Reading a nanobody interface, edit by edit

The target is a BFN domain-containing protein from Symbiobacterium, possibly a single domain of it. The site combines a largely nonpolar patch of strands with neighboring helices and loops rich in glutamate.

Target sequence: MVSVDLMSVAMIEETATVILVLRAATLKRLLVMEVGLLEGRAITLEVEGIRTPRPLTHELTLRVMEALGATITRVVICDYRDRTFFASLELRTADGRELTIDARPSDALALALRLKVPIMAEEKVLDEAGLDEHELSERQARFQVPESDDEGEPVLH

Starting nanobody: EVQLVESGGGVVQPGGSLRLSCAASGFSGRILNTYWYRQAAGIERELIASINLHGNTKYVDSVKGRFTISRDNSENTMYLQMNSLRAEDTGLYYCTAEILISRRGIVSVKKYWGQGTLVTVSS

Co-folded model of the target and the binder:
């Protein structure tokens, strides 16, 4: 089980989806997940620092947990099968019991980002569904001059 | 420079088949989602099929069961198999893709378009 960080969020209008890119730095691998636009909204809001005037479902969930004395300690992307990612929440109850709750990856990530708790992934998920960062190296790079072109441009867009 | 190049368009009779190809080149990264659009004369461009990195597909109802999108990740190539073609399938067919680029620890997703290949279904 390894730590992952959310590196990129891209909204895709065509399919009404959100692409999430997570990075396991210790393995130099990326996970790419596609979630529905509505599922990804809470993640996007947290990434952009946007607060809403009414509590959203994820915020309400956390308030209920707090009222009951429960704490999310971390979230885990725990499985990949049938082209679908699975996640879990690891909780500690007020009386110190540890529980694991099944969750959609989108919900688990939204909660983890809000709470600033660790996001973990099982190594089997990274092995089965991960992309090797070294394999993203240049295959068609044609420039040997200063790197200000299409990939490392210094100008703001 | 990133290029998406469509091929395989042509003239075919109703009920016939064509296989379109879209080859991606000129980049450092990984193709994520890929799409086929079509545009008939005087009509706005319509998304007809998509396939993501994991192989999940979606189709518009008018082509469901007749068209099949697929991809070959080792060749950076996407395909559209078109069967049971009808006159209303006539138009320009475009491929598009989102490409994941990782550079200096910065990860970004960019979208690219091809120029299109013409499909004509006529008797």
């Amino acid at each position: 089980m390894v730590s992952v960080d959310l590196m990129s969020v891209a909204m895709i209008e065509e399919t009404a989806t959100v692409i999430l890119v997570l990075r396991a730095a210790t393995l130099k691998r990326l996970l790419v997940m596609e979630v529905g636009l509505l599922e990804g909204r809470a993640i996007t809001l947290e990434v952009e620092g946007i607060r809403t005037p009414r509590p959203l479902t994820h915020e309400l969930t956390l308030r209920v947990m707090e009222a009951l004395g429960a704490t999310i300690t971390r979230v885990v992307i725990c499985d990949y099968r049938d082209r679908t990612f699975f996640a879990s929440l690891e909780l500690r109850t007020a009386d110190g019991r540890e529980l694991t709750i099944d969750a959609r990856p989108s919900d688990a990530l939204a909660l983890a980002l809000r709470l600033k708790v660790p996001i973990m992934a099982e190594e089997k998920v990274l092995d089965e569904a991960g992309l090797d960062e070294h394999e993203l190296s240049e295959r068609q790079a044609r420039f040997q001059v200063p790197e200000s072109d299409d990939e490392g441009e210094p100008v703001l867009h | 420079e990133v290029q998406l190049v469509e091929s395989g368009g042509g003239v075919v009779q109703p009920g016939g088949s064509l296989r379109l190809s879209c080859a991606a080149s000129g980049f450092s990264g990984r193709i994520l989602n890929t799409y086929w659009y079509r545009q008939a004369a005087g009509i706005e461009r319509e998304l007809i099929a998509s396939i993501n990195l994991h192989g999940n597909t979606k189709y518009v109802d008018s082509v469901k069961g007749r068209f099949t999108i697929s991809r070959d990740n080792s060749e950076n190539t996407m395909y559209l198999q078109m069967n049971s073609l009808r006159a209303e399938d006539t138009g320009l067919y475009y491929c598009t893709a989102e490409i994941l680029i990782s550079r200096r620890g910065i990860v970004s997703v960019k979208k690219y378009w091809g120029q299109g290949t013409l499909v004509t279904v006529s008797s």

Numbering runs sequentially along each chain, with no antibody scheme. Nothing here is measured: all structures and binding outcomes are computational predictions. Each design is built from, and compared with, the best so far, called the working design.

1. The binder's Ser28, in CDR1, hydrogen-bonds to the backbone of target Leu136 and Ser137 and rests against Glu138. Would editing Ser28 to Asn disrupt binding? No, predicted binding looks undisturbed. The binder shifts, and Asn28 lies against target Ser137 and Arg139, suggesting that the serine's hydrogen bonds are replaceable. A tie leaves the working design unchanged.

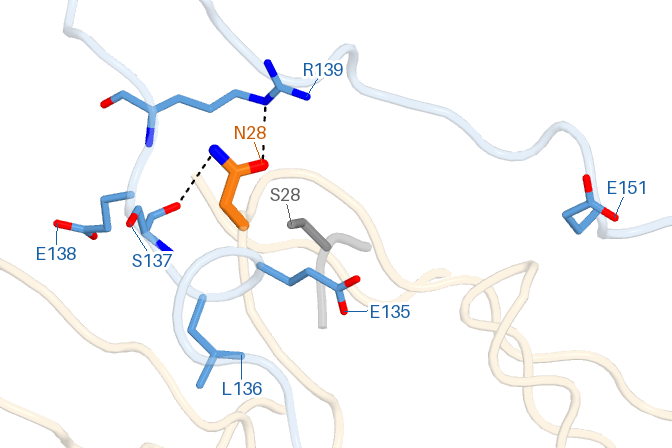
Ser28 to Asn, with the old side chain gray, the new one orange, and target residues including Leu136, Ser137 and Arg139 blue. Dashes in these pictures mark polar contacts in a single prediction; the text counts only contacts that most of the models share.

2. Glu98, in the binder's CDR3, leans on target Ile12. In deciding what to keep, should we expect Glu98 to Arg to bind worse? No, it should bind about the same, so Glu98 stays. In a shifted pose, Arg98 still touches Ile12 and forms salt bridges with target Glu14 and Asp149. The cost of taking these charges out of water may offset their attraction.

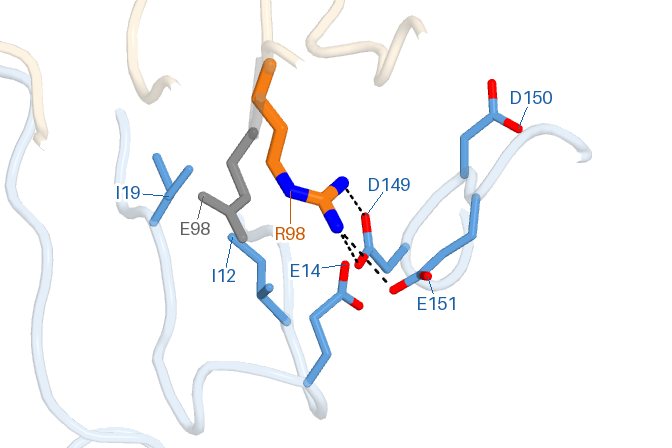
Glu98 to Arg, with target Ile12, Glu14 and Asp149.

3. Return to binder Ser28 and its hydrogen bonds to the target backbone. Does binding rise after editing Ser28 to Met? No, the prediction stays flat, and serine remains. Met28 reaches target Arg139, Gln140 and Phe143. Since serine, asparagine and methionine fare alike, this position seems tolerant.

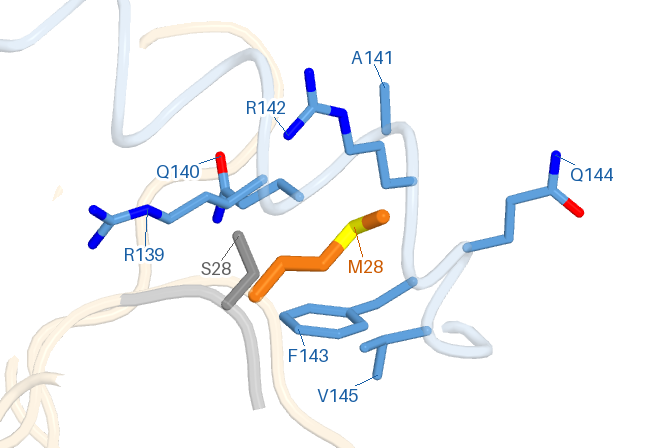
Ser28 to Met, with target Arg139, Gln140 and Phe143.

4. The binder's Arg30, in CDR1, lies along target Leu131 and forms a salt bridge with Glu135. Would Arg30 to Lys disrupt binding? No, modelled binding is about the same, and Arg30 stays. Lysine keeps both contacts, probably because it also offers a positive charge on a long hydrocarbon stem.

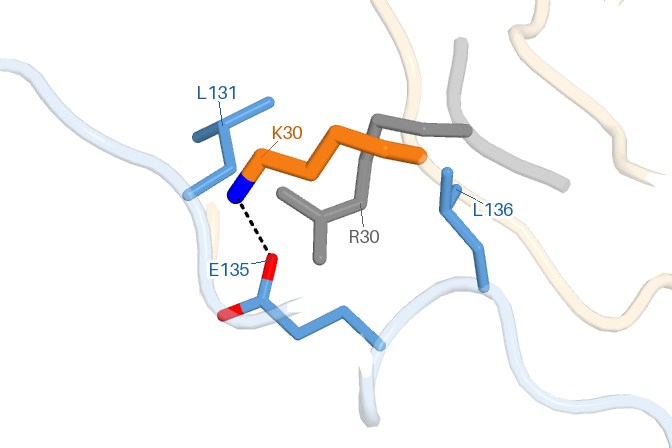
Arg30 to Lys, with target Leu131, Glu135 and Leu136.

5. In CDR2, binder Leu53 touches target Leu131. Its neighbor His54 nestles against target Tyr80 and Phe85, hydrogen-bonds to Tyr80 and the Val32 backbone, and bonds through its own backbone to Arg83. Should a design with Leu53 to Ile and His54 to Leu bind worse? Yes, it is predicted to, and we set it aside. The variant cannot be placed reliably. Losing histidine's side-chain hydrogen bonds is a plausible cause, but neither edit is tested alone.

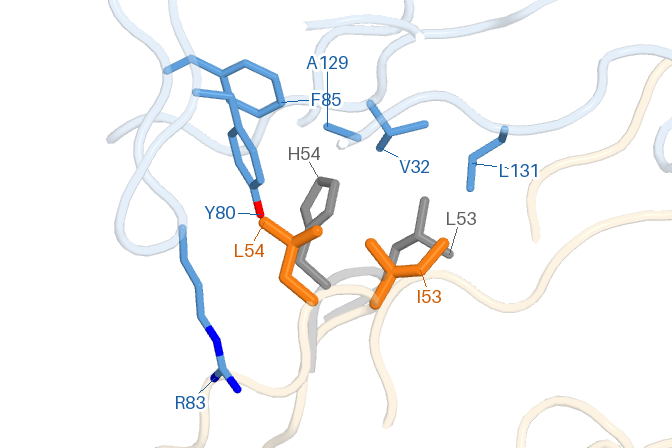
Leu53 to Ile and His54 to Leu, with target Val32, Tyr80, Phe85 and Leu131.

6. Lys58, in the binder's CDR2, only grazes target Thr15 and Thr17. Does binding rise after Lys58 to Asp? No, predicted binding falls, so lysine stays. No dependable pose emerges, and the faint original contacts do not explain the loss. Swapping a positive charge for a negative one may be unfavorable near such an acidic site.

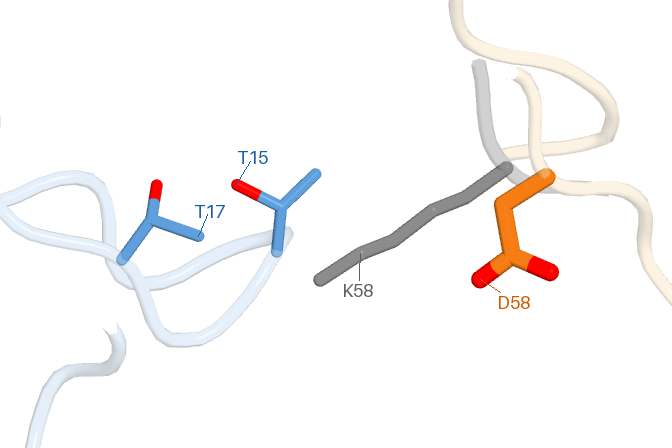
Lys58 to Asp, with target Thr15 and Thr17.

7. Binder Arg104, in CDR3, makes no lasting contact with the target. Would Arg104 to Gln disrupt binding? No, computed binding looks undisturbed, and the working design stands. Although the pose moves, Gln104 also finds no steady partner, which suggests that this charge contributes little.

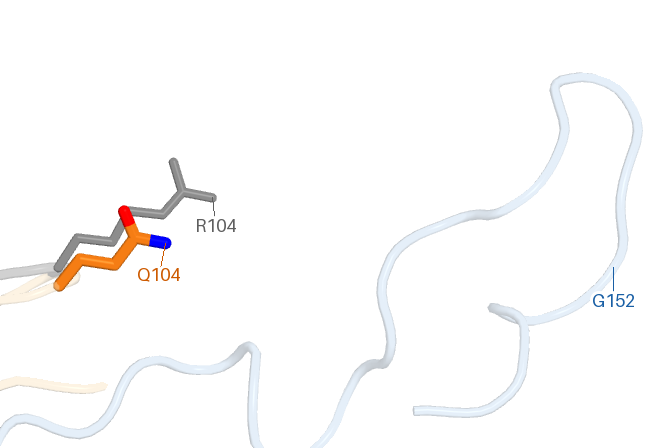
Arg104 to Gln, with target Gly152.

8. Leu100, in the binder's CDR3, sits against target Val21 and Leu136. Should Leu100 to Phe bind worse than the working design? Yes, the prediction is far worse, and the edit is dropped. The variant's position on the target is uncertain. A likely explanation is that this nonpolar patch has too little room for a rigid aromatic ring.

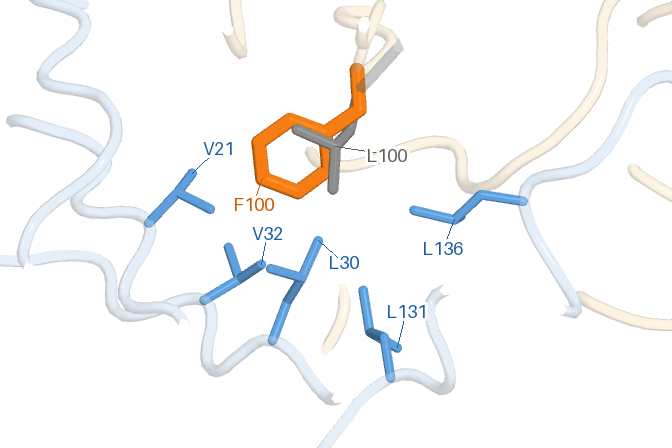
Leu100 to Phe, laid onto the earlier design's pose, with target Val21, Leu30, Val32 and Leu136.

9. The binder's Ser50, in CDR2, just brushes target Thr15. Does Ser50 to Arg raise binding? No, predicted binding stays level, so Ser50 remains. Arg50 forms a salt bridge with target Glu34 as the binder shifts. That glutamate already has partners in binder Asn33 and Asn52, so another may add little.

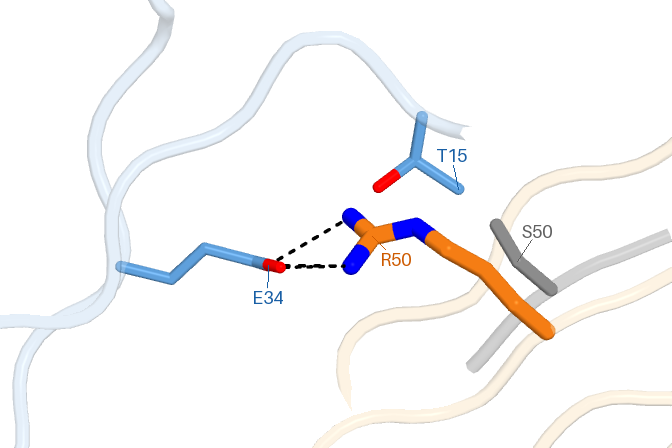
Ser50 to Arg, with target Thr15 and Glu34.

10. Consider binder Arg104 again, still without a steady target partner. Would Arg104 to Gly, which removes the side chain, disrupt binding? No, the prediction is about the same, and arginine stays. The pose shifts, and Gly104 has no persistent contact either. As with glutamine, the side chain here appears to matter little.

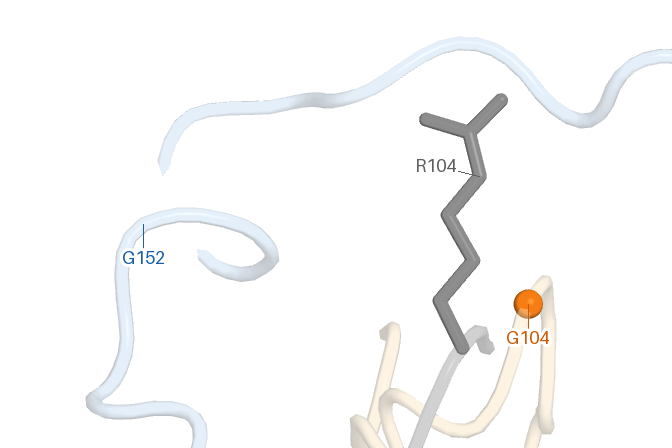
Arg104 to Gly, with target Gly152.

11. Ser102, in the binder's CDR3, scarcely reaches target Leu136. As we choose what to keep, should Ser102 to Leu bind worse? No, it is expected to bind better, and it becomes the working design. Leu102 rests against target Glu133. The pose adjusts, bringing binder Arg30 against target Leu136 and binder Leu53 against target Val32. The larger nonpolar side chain probably covers helix surface that serine leaves open.

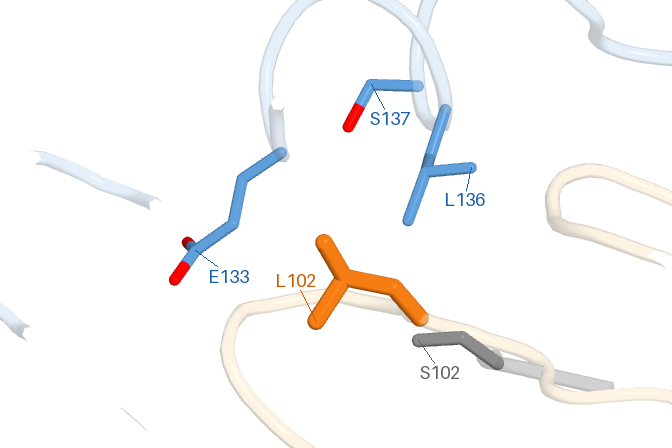
Ser102 to Leu, with target Glu133, Leu136 and Ser137.

12. Further along CDR3, binder Ile106 has no stable target contact, while Val109 touches target Ala10. Does binding rise with Ile106 to Arg and Val109 to Ile together? Yes, predicted binding rises, and both edits carry forward. Arg106 has no steady partner, and Ile109 only skims target Ala10, Ile19 and Val21. The shifted pose separates binder Arg30 from the like-charged target Arg139, but loses some packing, including binder Leu32 against target Val32. These contacts do not clearly explain the gain, and neither edit can take sole credit.

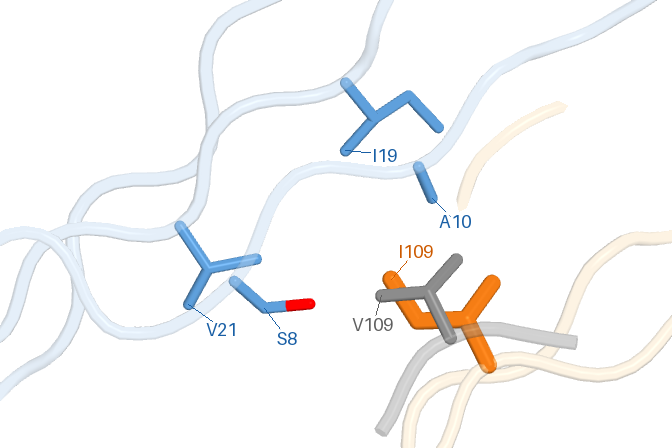
Val109 to Ile, with target Ala10, Ile19 and Val21.

13. Binder Glu98 now touches target Ile12 while lying close to the negative charge of Glu14. Would Glu98 to Leu disrupt binding? No, it enhances predicted binding and is kept. Leu98 retains the Ile12 contact, and binder Leu32 regains target Val32. Relief of repulsion may help, but arginine also removes the negative charge and only ties, albeit in an earlier working design. A nonpolar partner for Ile12 therefore seems to matter.

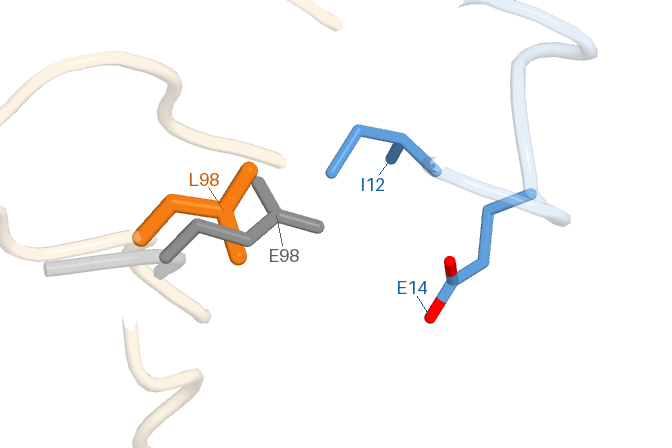
Glu98 to Leu, with target Ile12 and Glu14.

14. In the current pose, binder Leu100 makes only glancing contact with target Val21, Leu30, Val32 and Leu136. Should Leu100 to Ile bind worse? No, it is predicted to bind better, and we keep it. Ile100 settles against Val21. Binder Ile101 now meets target Glu138, and binder Leu102 forms backbone-to-backbone hydrogen bonds with target Leu136 and Glu138, though binder Arg30 leaves target Leu131. Unlike phenylalanine, isoleucine changes shape without adding bulk, and its branch near the backbone may favor an extended CDR3 segment that pairs with the target.

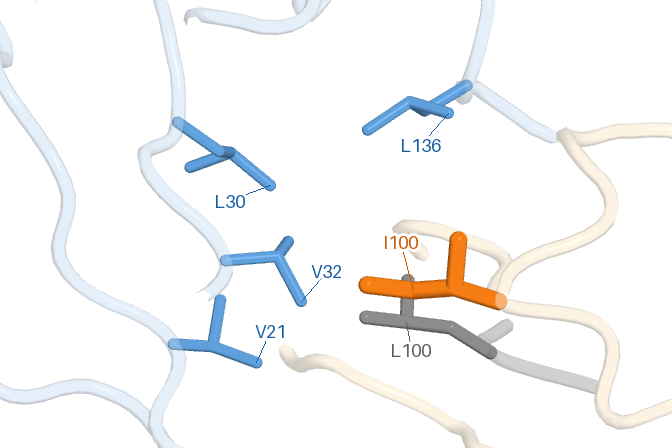
Leu100 to Ile, with target Val21, Leu30, Val32 and Leu136.

15. The binder's Asn56, in CDR2, hydrogen-bonds to the backbone of target Arg83, and its Gly105, in CDR3, lightly touches target Met7. Does binding rise after Asn56 to Trp and Gly105 to Val? No, computed binding stays flat, and neither edit is kept. Trp56 preserves the hydrogen bond and also lies against Arg83, while Val105 grazes target Met7 and Arg23. Binder Arg30 loses its salt bridge with target Glu135, which may cancel any benefit.

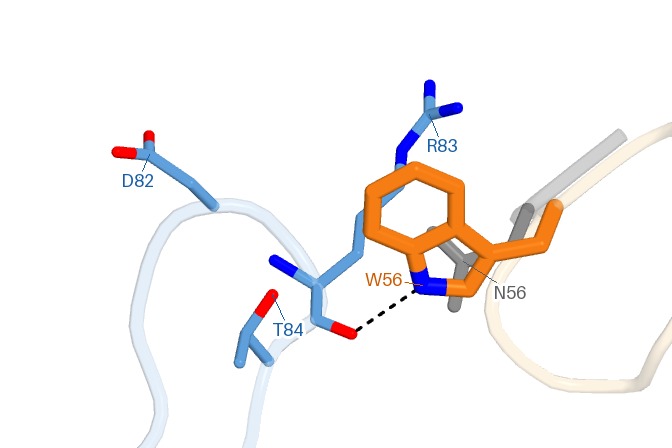
Asn56 to Trp, with target Asp82, Arg83 and Thr84.

The best overall is design 14, which carries Glu98 to Leu, Leu100 to Ile, Ser102 to Leu, Ile106 to Arg and Val109 to Ile. It is predicted to bind far better than the start, and its interface is modelled with confidence.

Final nanobody: EVQLVESGGGVVQPGGSLRLSCAASGFSGRILNTYWYRQAAGIERELIASINLHGNTKYVDSVKGRFTISRDNSENTMYLQMNSLRAEDTGLYYCTALIIILRRGRVSIKKYWGQGTLVTVSS

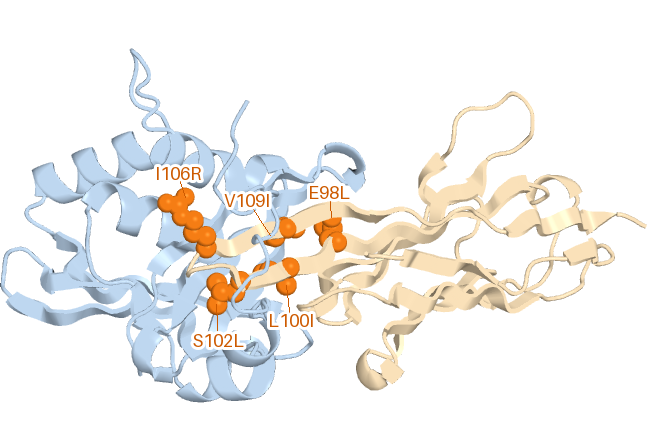
The final complex, with the target pale blue, the binder pale orange, and side chains that differ from the start as orange spheres.

What does this target want? The predictions favor aliphatic side chains along CDR3: Leu98 against target Ile12, Ile100 against target Val21, Leu102 against target Glu133 and Leu136, and Val107 over target Met7, Ser8 and Val21. Backbone pairing at binder position 102 accompanies this packing. Binder Arg106 and Ile109 are favored as a pair, for reasons that remain unclear.

Around this patch, the favored design meets the target's glutamates with hydrogen-bond donors and positive charges. Binder Tyr37 and Lys111 engage target Glu14, binder Asn33 and Asn52 engage target Glu34, and binder Arg30 and Arg103 pair with target Glu135 and Glu138, respectively. In CDR2, Leu53 covers target Leu131, while His54 supplies a hydrogen-bonding ring beside target Tyr80 and Phe85.

The predictions argue against phenylalanine at binder position 100, aspartate at 58, and the combination of Ile53 with Leu54. Positions 28 and 104 tolerate the edits tried, and extra salt bridges from arginine at 50 or 98 bring no clear predicted gain.